# Nanobody design review: a MoaD/ThiS family protein

The site on this MoaD/ThiS family protein from Aerophobetes bacterium poses a problem of mixed chemistry. Aliphatic and aromatic side chains on its strands lie beside loops carrying acidic, amide and backbone groups. A binder has to cover the greasy surface without burying polar atoms that lack partners.

Target sequence: MPEVLVKFYAGLKEKIGKSEVAVKANNPKEAIDALKYKLGDNFSRWVLGKDGLIKDHYVFLVNEQIVNKENLNTKKLKEGDILHIFPPIAGG

Starting nanobody: QVQLVESGGGLVQAGGSLRLSCAASGFTSNILMMRWYRQAPGKEREWVAAIFVPYGVTYYADSVKGRFTISRDNAKNTVYLQMNSLKPEDTAVYYCNVAQLLPSGRIEDYWGQGTQVTVSA

Computed backbone of the complex, before any changes:
């Protein structure tokens, strides 16, 4: 499994207490699962809803490419990829 | 009505510099990404640089790292591409692209019409 760097931004970075974490994963869905294991509720309570699904309006990028929620389990990751996690963007 | 207007292209000698601009207007929702692509004659369009607007995070294709800089004017909804140390291989039509987050949660792309950059030996 490729090793990827996960970066957190804005309020998510502050709530987790880290700006980045390395995980091994074949796709962003597996990376999120690895983060649940590694960081526990400190990650899960801010990113996942009560249904266990990713909260609305979270934005995911693999390097420069936006990845919609329905494609998280099909987007292939490569060694050295960067997975960016942005919390919901407030208007104004 | 959404409009993207590129400017700043032209003819320049190798080693020279150009600064491209893309003025964005008519957007009613959050802009997530502003990007530059280019297409050389007979080739497929390729990605060049991007900026994630809310947080100012920048990305570059390997072929332009260290030579090109993407930036944004927060007051004007304008994105720039500073192109230094230009090579004949950089000759292409350069396109501005904007990704917008719609209220539905879907992401929609918009494209400009392009500006020509020609780099002579």
């Amino acid at each position: 499994m490729p090793e990827v760097l996960v970066k957190f931004y804005a309020g998510l970075k502050e709530k987790i207490g880290k700006s980045e974490v390395a995980v091994k994963a074949n796709n962003p869905k597996e990376a999120i699962d690895a983060l649940k294991y590694k960081l526990g509720d400190n990650f899960s309570r801010w990113v996942l809803g009560k249904d266990g699904l990713i909260k609305d309006h979270y934005v995911f990028l693999v390097n420069e490419q936006i990845v919609n929620k329905e494609n998280l389990n099909t987007k292939k990751l490569k060694e050295g990829d960067i997975l960016h996690i942005f919390p919901p963007i407030a208007g104004g | 009505q959404v409009q993207l207007v590129e400017s700043g292209g032209g003819l320049v000698q190798a080693g020279g510099s150009l600064r491209l601009s893309c003025a964005a207007s008519g957007f009613t929702s959050n802009i997530l990404m502003m990007r530059w692509y280019r297409q050389a004659p007979g080739k497929e369009r390729e990605w060049v640089a991007a900026i994630f607007v809310p947080y100012g995070v920048t990305y570059y294709a390997d072929s332009v790292k260290g030579r090109f800089t993407i930036s944004r004017d927060n007051a004007k909804n304008t994105v720039y591409l500073q192109m230094n140390s230009l090579k004949p291989e950089d000759t292409a039509v350069y396109y501005c692209n904007v990704a917008q987050l719609l209220p539905s949660g879907r992401i929609e792309d918009y494209w400009g019409q392009g500006t020509q950059v020609t780099v002579s030996a």

All structures and outcomes here are predictions, with no experimental affinity data behind them. Numbering runs sequentially along each chain rather than by an antibody scheme. Each round mutates the template, the best nanobody so far, and is compared with it.

## 1. Positions 33, 106 and 107

The round combines M to L at position 33 in CDR1 with R to G at 106 and I to T at 107 in CDR3. M33 touches target L61 and I66, I107 also meets I66, and R106 has no stable partner.

The variant is inferior by the score and is dropped. It yields no reliable binding geometry, so neither contacts nor individual effects can be assigned.

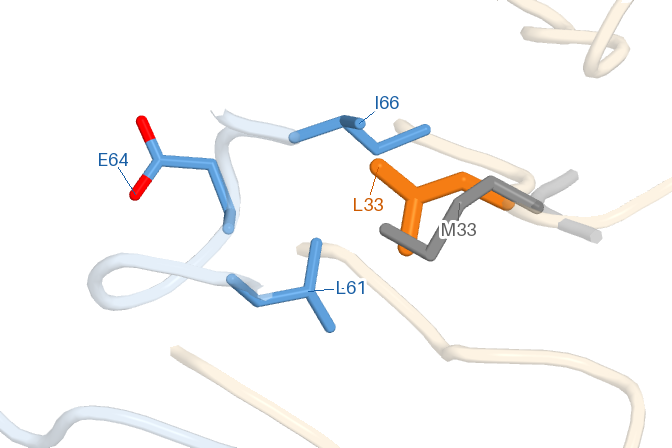
M to L at position 33, with the old side chain in gray, the new in orange, and target L61, E64 and I66 in blue. Dashes in these pictures mark polar contacts in a single prediction; the text goes by what most predictions agree on, which may be fewer bonds.

## 2. Position 59

The mutation is Y to L at position 59 in CDR2, where tyrosine lies against target L61, E64 and H84.

This is expected to help, and it becomes the template. Leucine keeps only H84. Elsewhere, binder R35 and Y55 gain hydrogen bonds to the backbones of target E64 and P87, respectively, while binder L32 loses target V59 and I89. A smaller nonpolar side chain may let the neighboring residues settle more favorably.

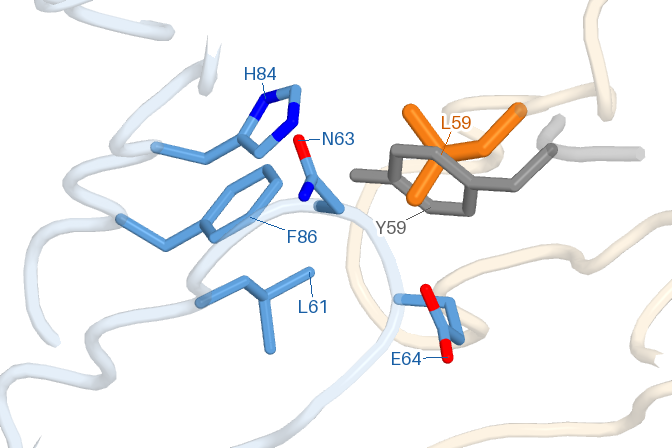
Y to L at position 59, with target L61, E64, H84 and F86.

## 3. Position 55

Next is Y to M at position 55 in CDR2. Tyrosine contacts target A10, F86, P87 and I89 and hydrogen-bonds to the P87 backbone.

The score rates methionine inferior, so tyrosine stays. Contacts with F86 and P87 survive, but A10, I89 and the hydrogen bond are lost. A flexible thioether probably cannot replace a broad ring carrying a donor.

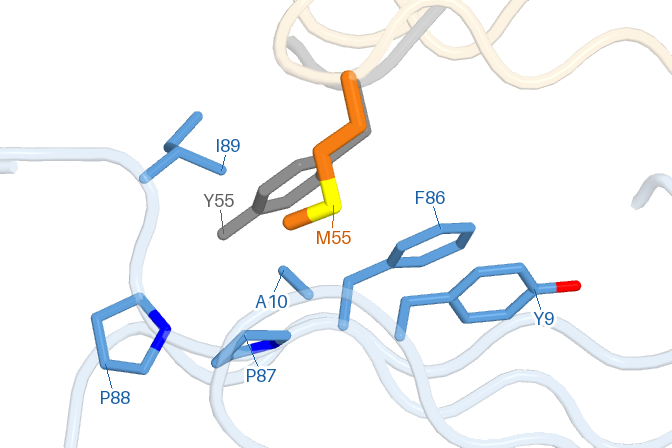
Y to M at position 55, with target A10, F86, P87 and I89.

## 4. Position 57

V to M at position 57 alters a CDR2 residue resting against target Y9 and F86.

The mutation is expected to hurt and is set aside. Methionine keeps both partners and reaches target H84. Binder L59 gains target E64, while binder Y55 loses its nonpolar contact with target P87. The longer chain may disturb its neighbors more than its extra reach repays.

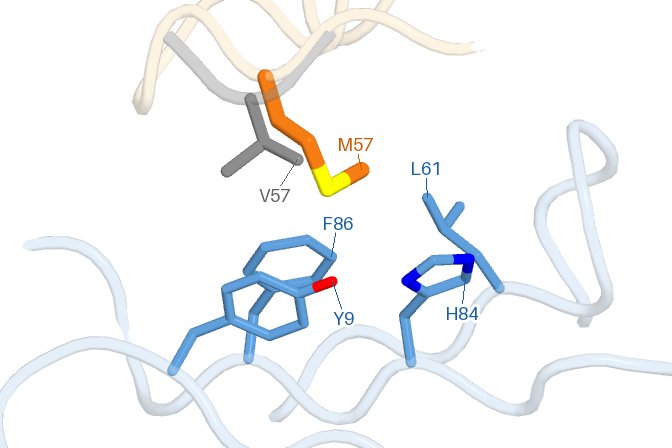
V to M at position 57, with target Y9, H84 and F86.

## 5. Position 52

F to Y at position 52 adds a hydroxyl to a CDR2 ring that contacts target V59 and F86.

Tyrosine is superior by the score and enters the template. It has the same partners and no new hydrogen bond to the target, so the contacts leave the gain unexplained.

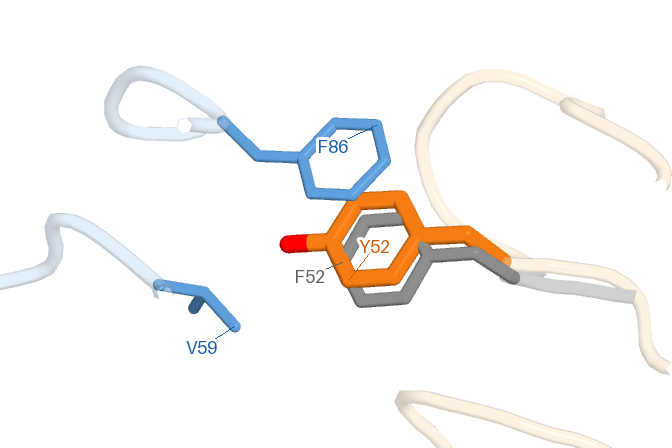
F to Y at position 52, with target V59 and F86.

## 6. Positions 35, 55 and 57

This round brings R to M at position 35 in CDR1, Y to N at 55 and V to I at 57. R35 hydrogen-bonds to the target's E64 backbone. Y55 touches target A10, F86 and P87 and now bonds to the backbones of P87 and P88. V57 meets target Y9 and F86.

The combination is far inferior by the score and is discarded. No dependable pose emerges. Losing the arginine and tyrosine hydrogen bonds together is a plausible cause, though no mutation is isolated.

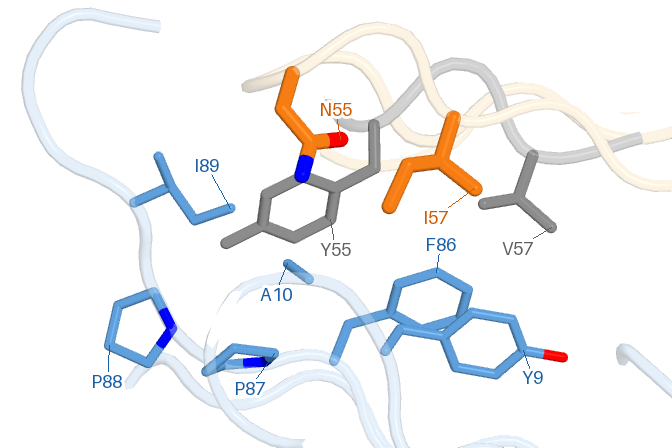
Y to N at position 55 and V to I at 57, with target Y9, A10, F86, P87 and P88.

## 7. Position 55

Y to F at position 55 removes the hydroxyl from the residue that contacts target A10, F86 and P87 and bonds to the P87 and P88 backbones.

The change is expected to hurt, and the template stands. Phenylalanine preserves the nonpolar contacts but not the hydrogen bonds. Together with the methionine result, this suggests that the hydroxyl matters because it satisfies backbone carbonyls in the target's proline-containing loop.

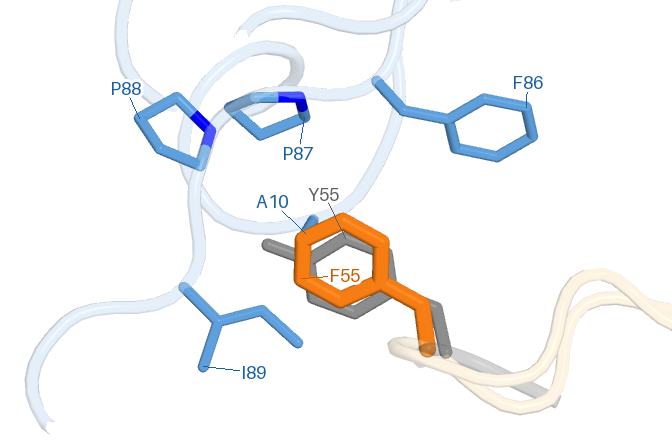
Y to F at position 55, with target A10, F86, P87 and P88.

## 8. Position 35

R to H at position 35 replaces the arginine that hydrogen-bonds to the target's E64 backbone.

Histidine proves inferior by the score and is not kept. Yet that bond persists, binder Y37 gains one to target Q65, and the binder's I107 backbone gains one to target N68. These contacts do not account for the decline; histidine's shorter reach or usual lack of charge might.

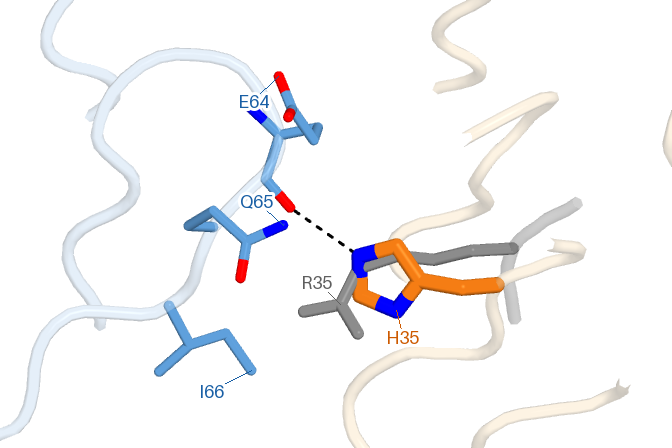
R to H at position 35, with target E64, Q65 and I66.

## 9. Positions 52, 54 and 107

The mutations are Y to W at position 52, P to H at 54 in CDR2 and I to N at 107. On the target, Y52 touches V59 and F86, P54 touches I89, and I107 touches I66.

Together they are expected to hurt greatly, and none is retained. Tryptophan trades V59 for L61, the other replacements keep their partners, and binder Y55 loses its bond to the target's P88 backbone. Added bulk and polar groups set against isoleucines could each contribute.

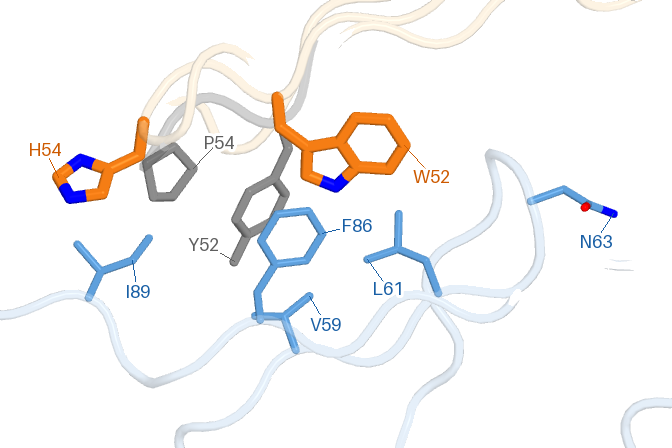
Y to W at position 52 and P to H at 54, with target V59, L61, F86 and I89.

## 10. Positions 52, 57 and 59

Here Y to F at position 52 accompanies V to A at 57 and L to S at 59. Y52 contacts target V59 and F86, V57 contacts Y9 and F86, and L59 contacts H84.

By the score the result is far inferior, leaving the template unchanged. Phenylalanine keeps its partners, but alanine and serine make no lasting contact, and binder Y55 loses its hold on target P87 and P88. Binder L32 and I107 gain target V59 and N68, respectively. Shrinking the side chains may undermine CDR2, although the round also undoes the favorable mutation of round 5.

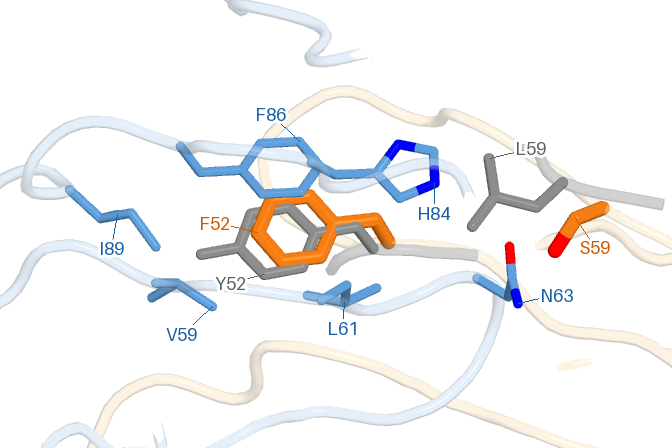
Y to F at position 52 and L to S at 59, with target V59, H84 and F86.

## 11. Position 59

L to N at position 59 puts an amide in place of the leucine that sits against target H84.

This is expected to hurt substantially, so leucine remains. Asparagine only grazes H84. Since it is close to leucine in size, the position seems to need nonpolar character as well as modest bulk.

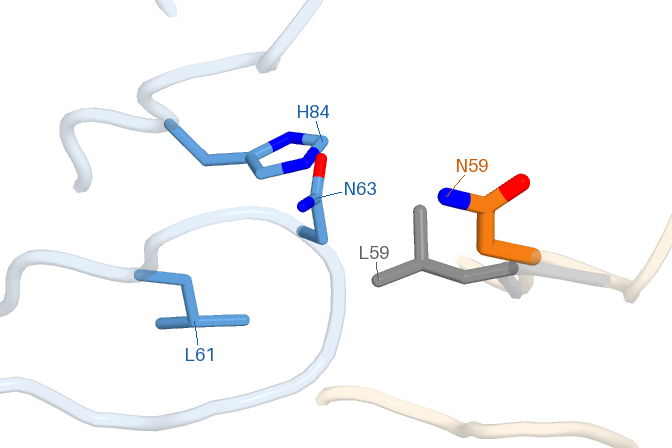
L to N at position 59, with target L61, N63 and H84.

## 12. Positions 33, 52 and 105

The round joins M to L at position 33, Y to M at 52 and G to Q at 105 in CDR3. M33 touches target L61 and I66, Y52 touches V59 and F86, and G105 has no consistent contact.

The variant is superior by the score, and all three mutations carry forward. L33 keeps only I66, while M52 contacts L61 and F86. Q105 lies against target K69, hydrogen-bonds to its backbone, and bonds through its own backbone to target N68. Binder Y55 loses target A10 and the P88 bond.

The new CDR3 foothold may outweigh those losses, but credit cannot be divided. L33 also appears in the discarded variant of round 1, a reminder that a combination says little about each member.

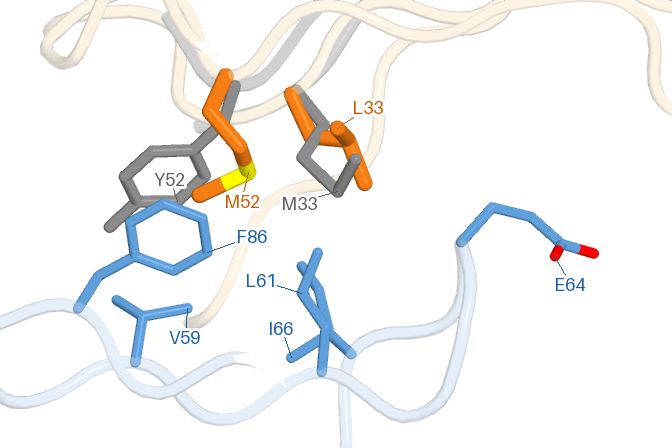
Y to M at position 52 and M to L at 33, with target V59, L61, I66 and F86.

## 13. Position 57

V to D at position 57 introduces a charge where valine meets target Y9 and F86.

The score marks it as far inferior, and valine stays. The binder shifts, and aspartate keeps only Y9. Binder L33, M52 and Y55 gain target L61, H84 and A10, respectively, but Y55 loses I89 and its P87 bond, and binder R35 loses nonpolar contact with target E64. A carboxylate is probably costly to desolvate beside these aromatic rings.

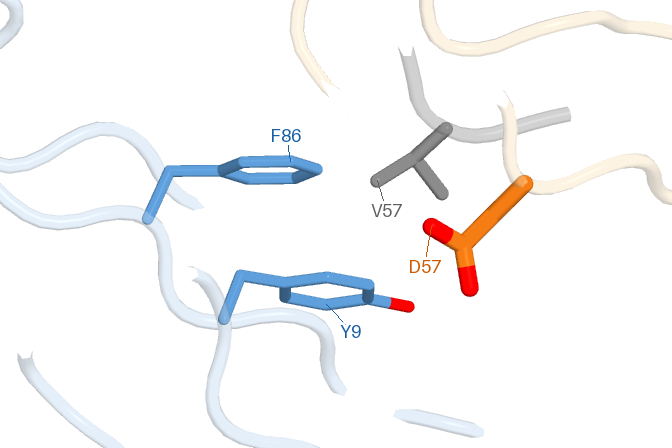
V to D at position 57, with target Y9 and F86.

## 14. Position 54

The mutation is P to V at position 54, where proline now only brushes target I89.

Valine is expected to help and joins the template. It makes fuller contact with I89. Its branched hydrocarbon likely fits the isoleucine better, and removing proline may also relax the loop.

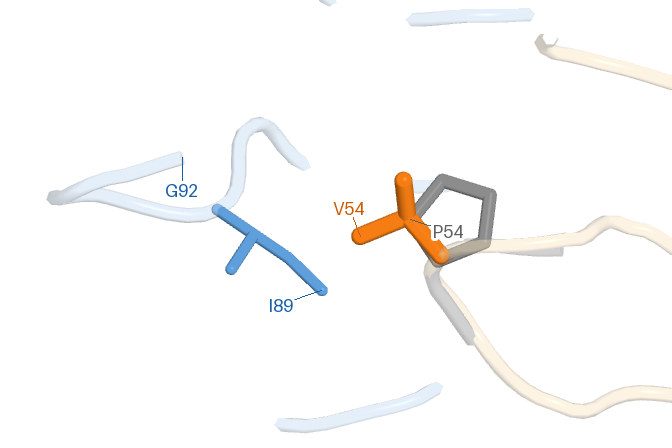
P to V at position 54, with target I89 and G92.

## 15. Position 35

R to K at position 35 exchanges one basic residue for another. Arginine lies against target E64 and hydrogen-bonds to its backbone.

The two are about level by the score, and the template keeps arginine. Lysine reproduces both interactions. Given the histidine result, a long, positively charged donor appears to matter more than the guanidinium group itself.

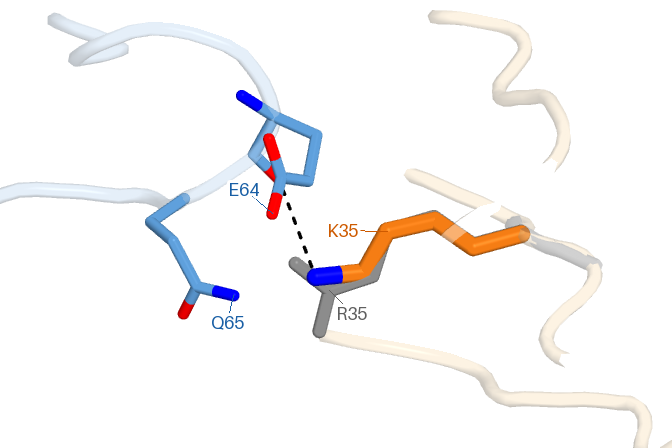
R to K at position 35, with target E64 and Q65.

## 16. Position 32

L to I at position 32 moves the branch point of a CDR1 side chain touching target V59 and I66.

This is expected to hurt severely and is rejected. Isoleucine keeps only V59. Binder L101 also loses I66, R35 loses nonpolar contact with target E64, and M52 trades target L61 for V59. Binder Y55 and Q105 gain target A10 and D56, respectively. Branching nearer the backbone probably disrupts the fit around I66, despite the identical composition.

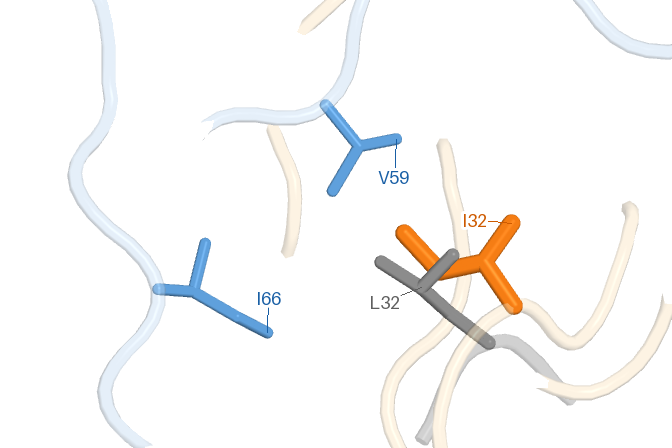
L to I at position 32, with target V59 and I66.

## The final design

The best design is the template from round 14, far superior to the start by the score and with a confidently predicted interface. Relative to the start, it carries M to L at position 33, F to M at 52, P to V at 54, Y to L at 59 and G to Q at 105.

Final nanobody: QVQLVESGGGLVQAGGSLRLSCAASGFTSNILLMRWYRQAPGKEREWVAAIMVVYGVTLYADSVKGRFTISRDNAKNTVYLQMNSLKPEDTAVYYCNVAQLLPSQRIEDYWGQGTQVTVSA

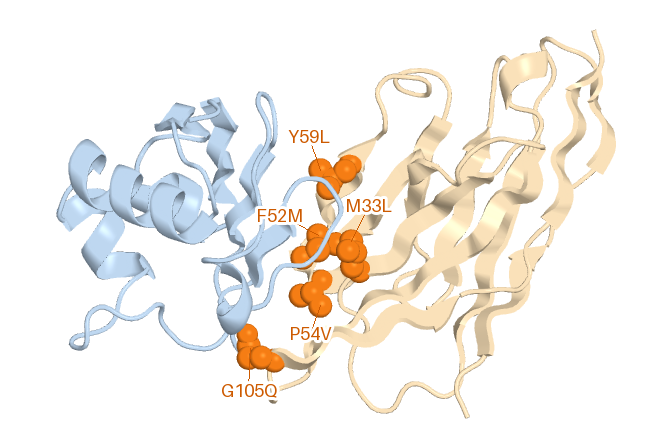
The final complex, with the target in pale blue, the binder in pale orange, and side chains that differ from the start as orange spheres.

## What this target wants

The predictions favor closely fitted nonpolar side chains across the strands and neighboring loops. Binder L32, L33, L101 and I107 gather around target I66, and M52 covers target L61 and F86. Compact aliphatic residues suit the rest of this surface: valine at 54 against I89, valine at 57 against Y9 and F86, and leucine at 59 against H84.

The favored polar groups engage the target's backbone. Position 55 prefers tyrosine, whose ring meets F86 and I89 while its hydroxyl can reach P87. Position 35 accepts arginine or lysine at E64, which binder W47 also contacts. Glutamine at 105 extends the interface to target N68, K69 and E70, although its benefit is untested alone.

The predictions argue against isoleucine at 32, histidine at 35, loss of the hydroxyl at 55, methionine or aspartate at 57, and asparagine at 59. Extra contacts alone are a poor guide here, since several variants gain them and still fall behind.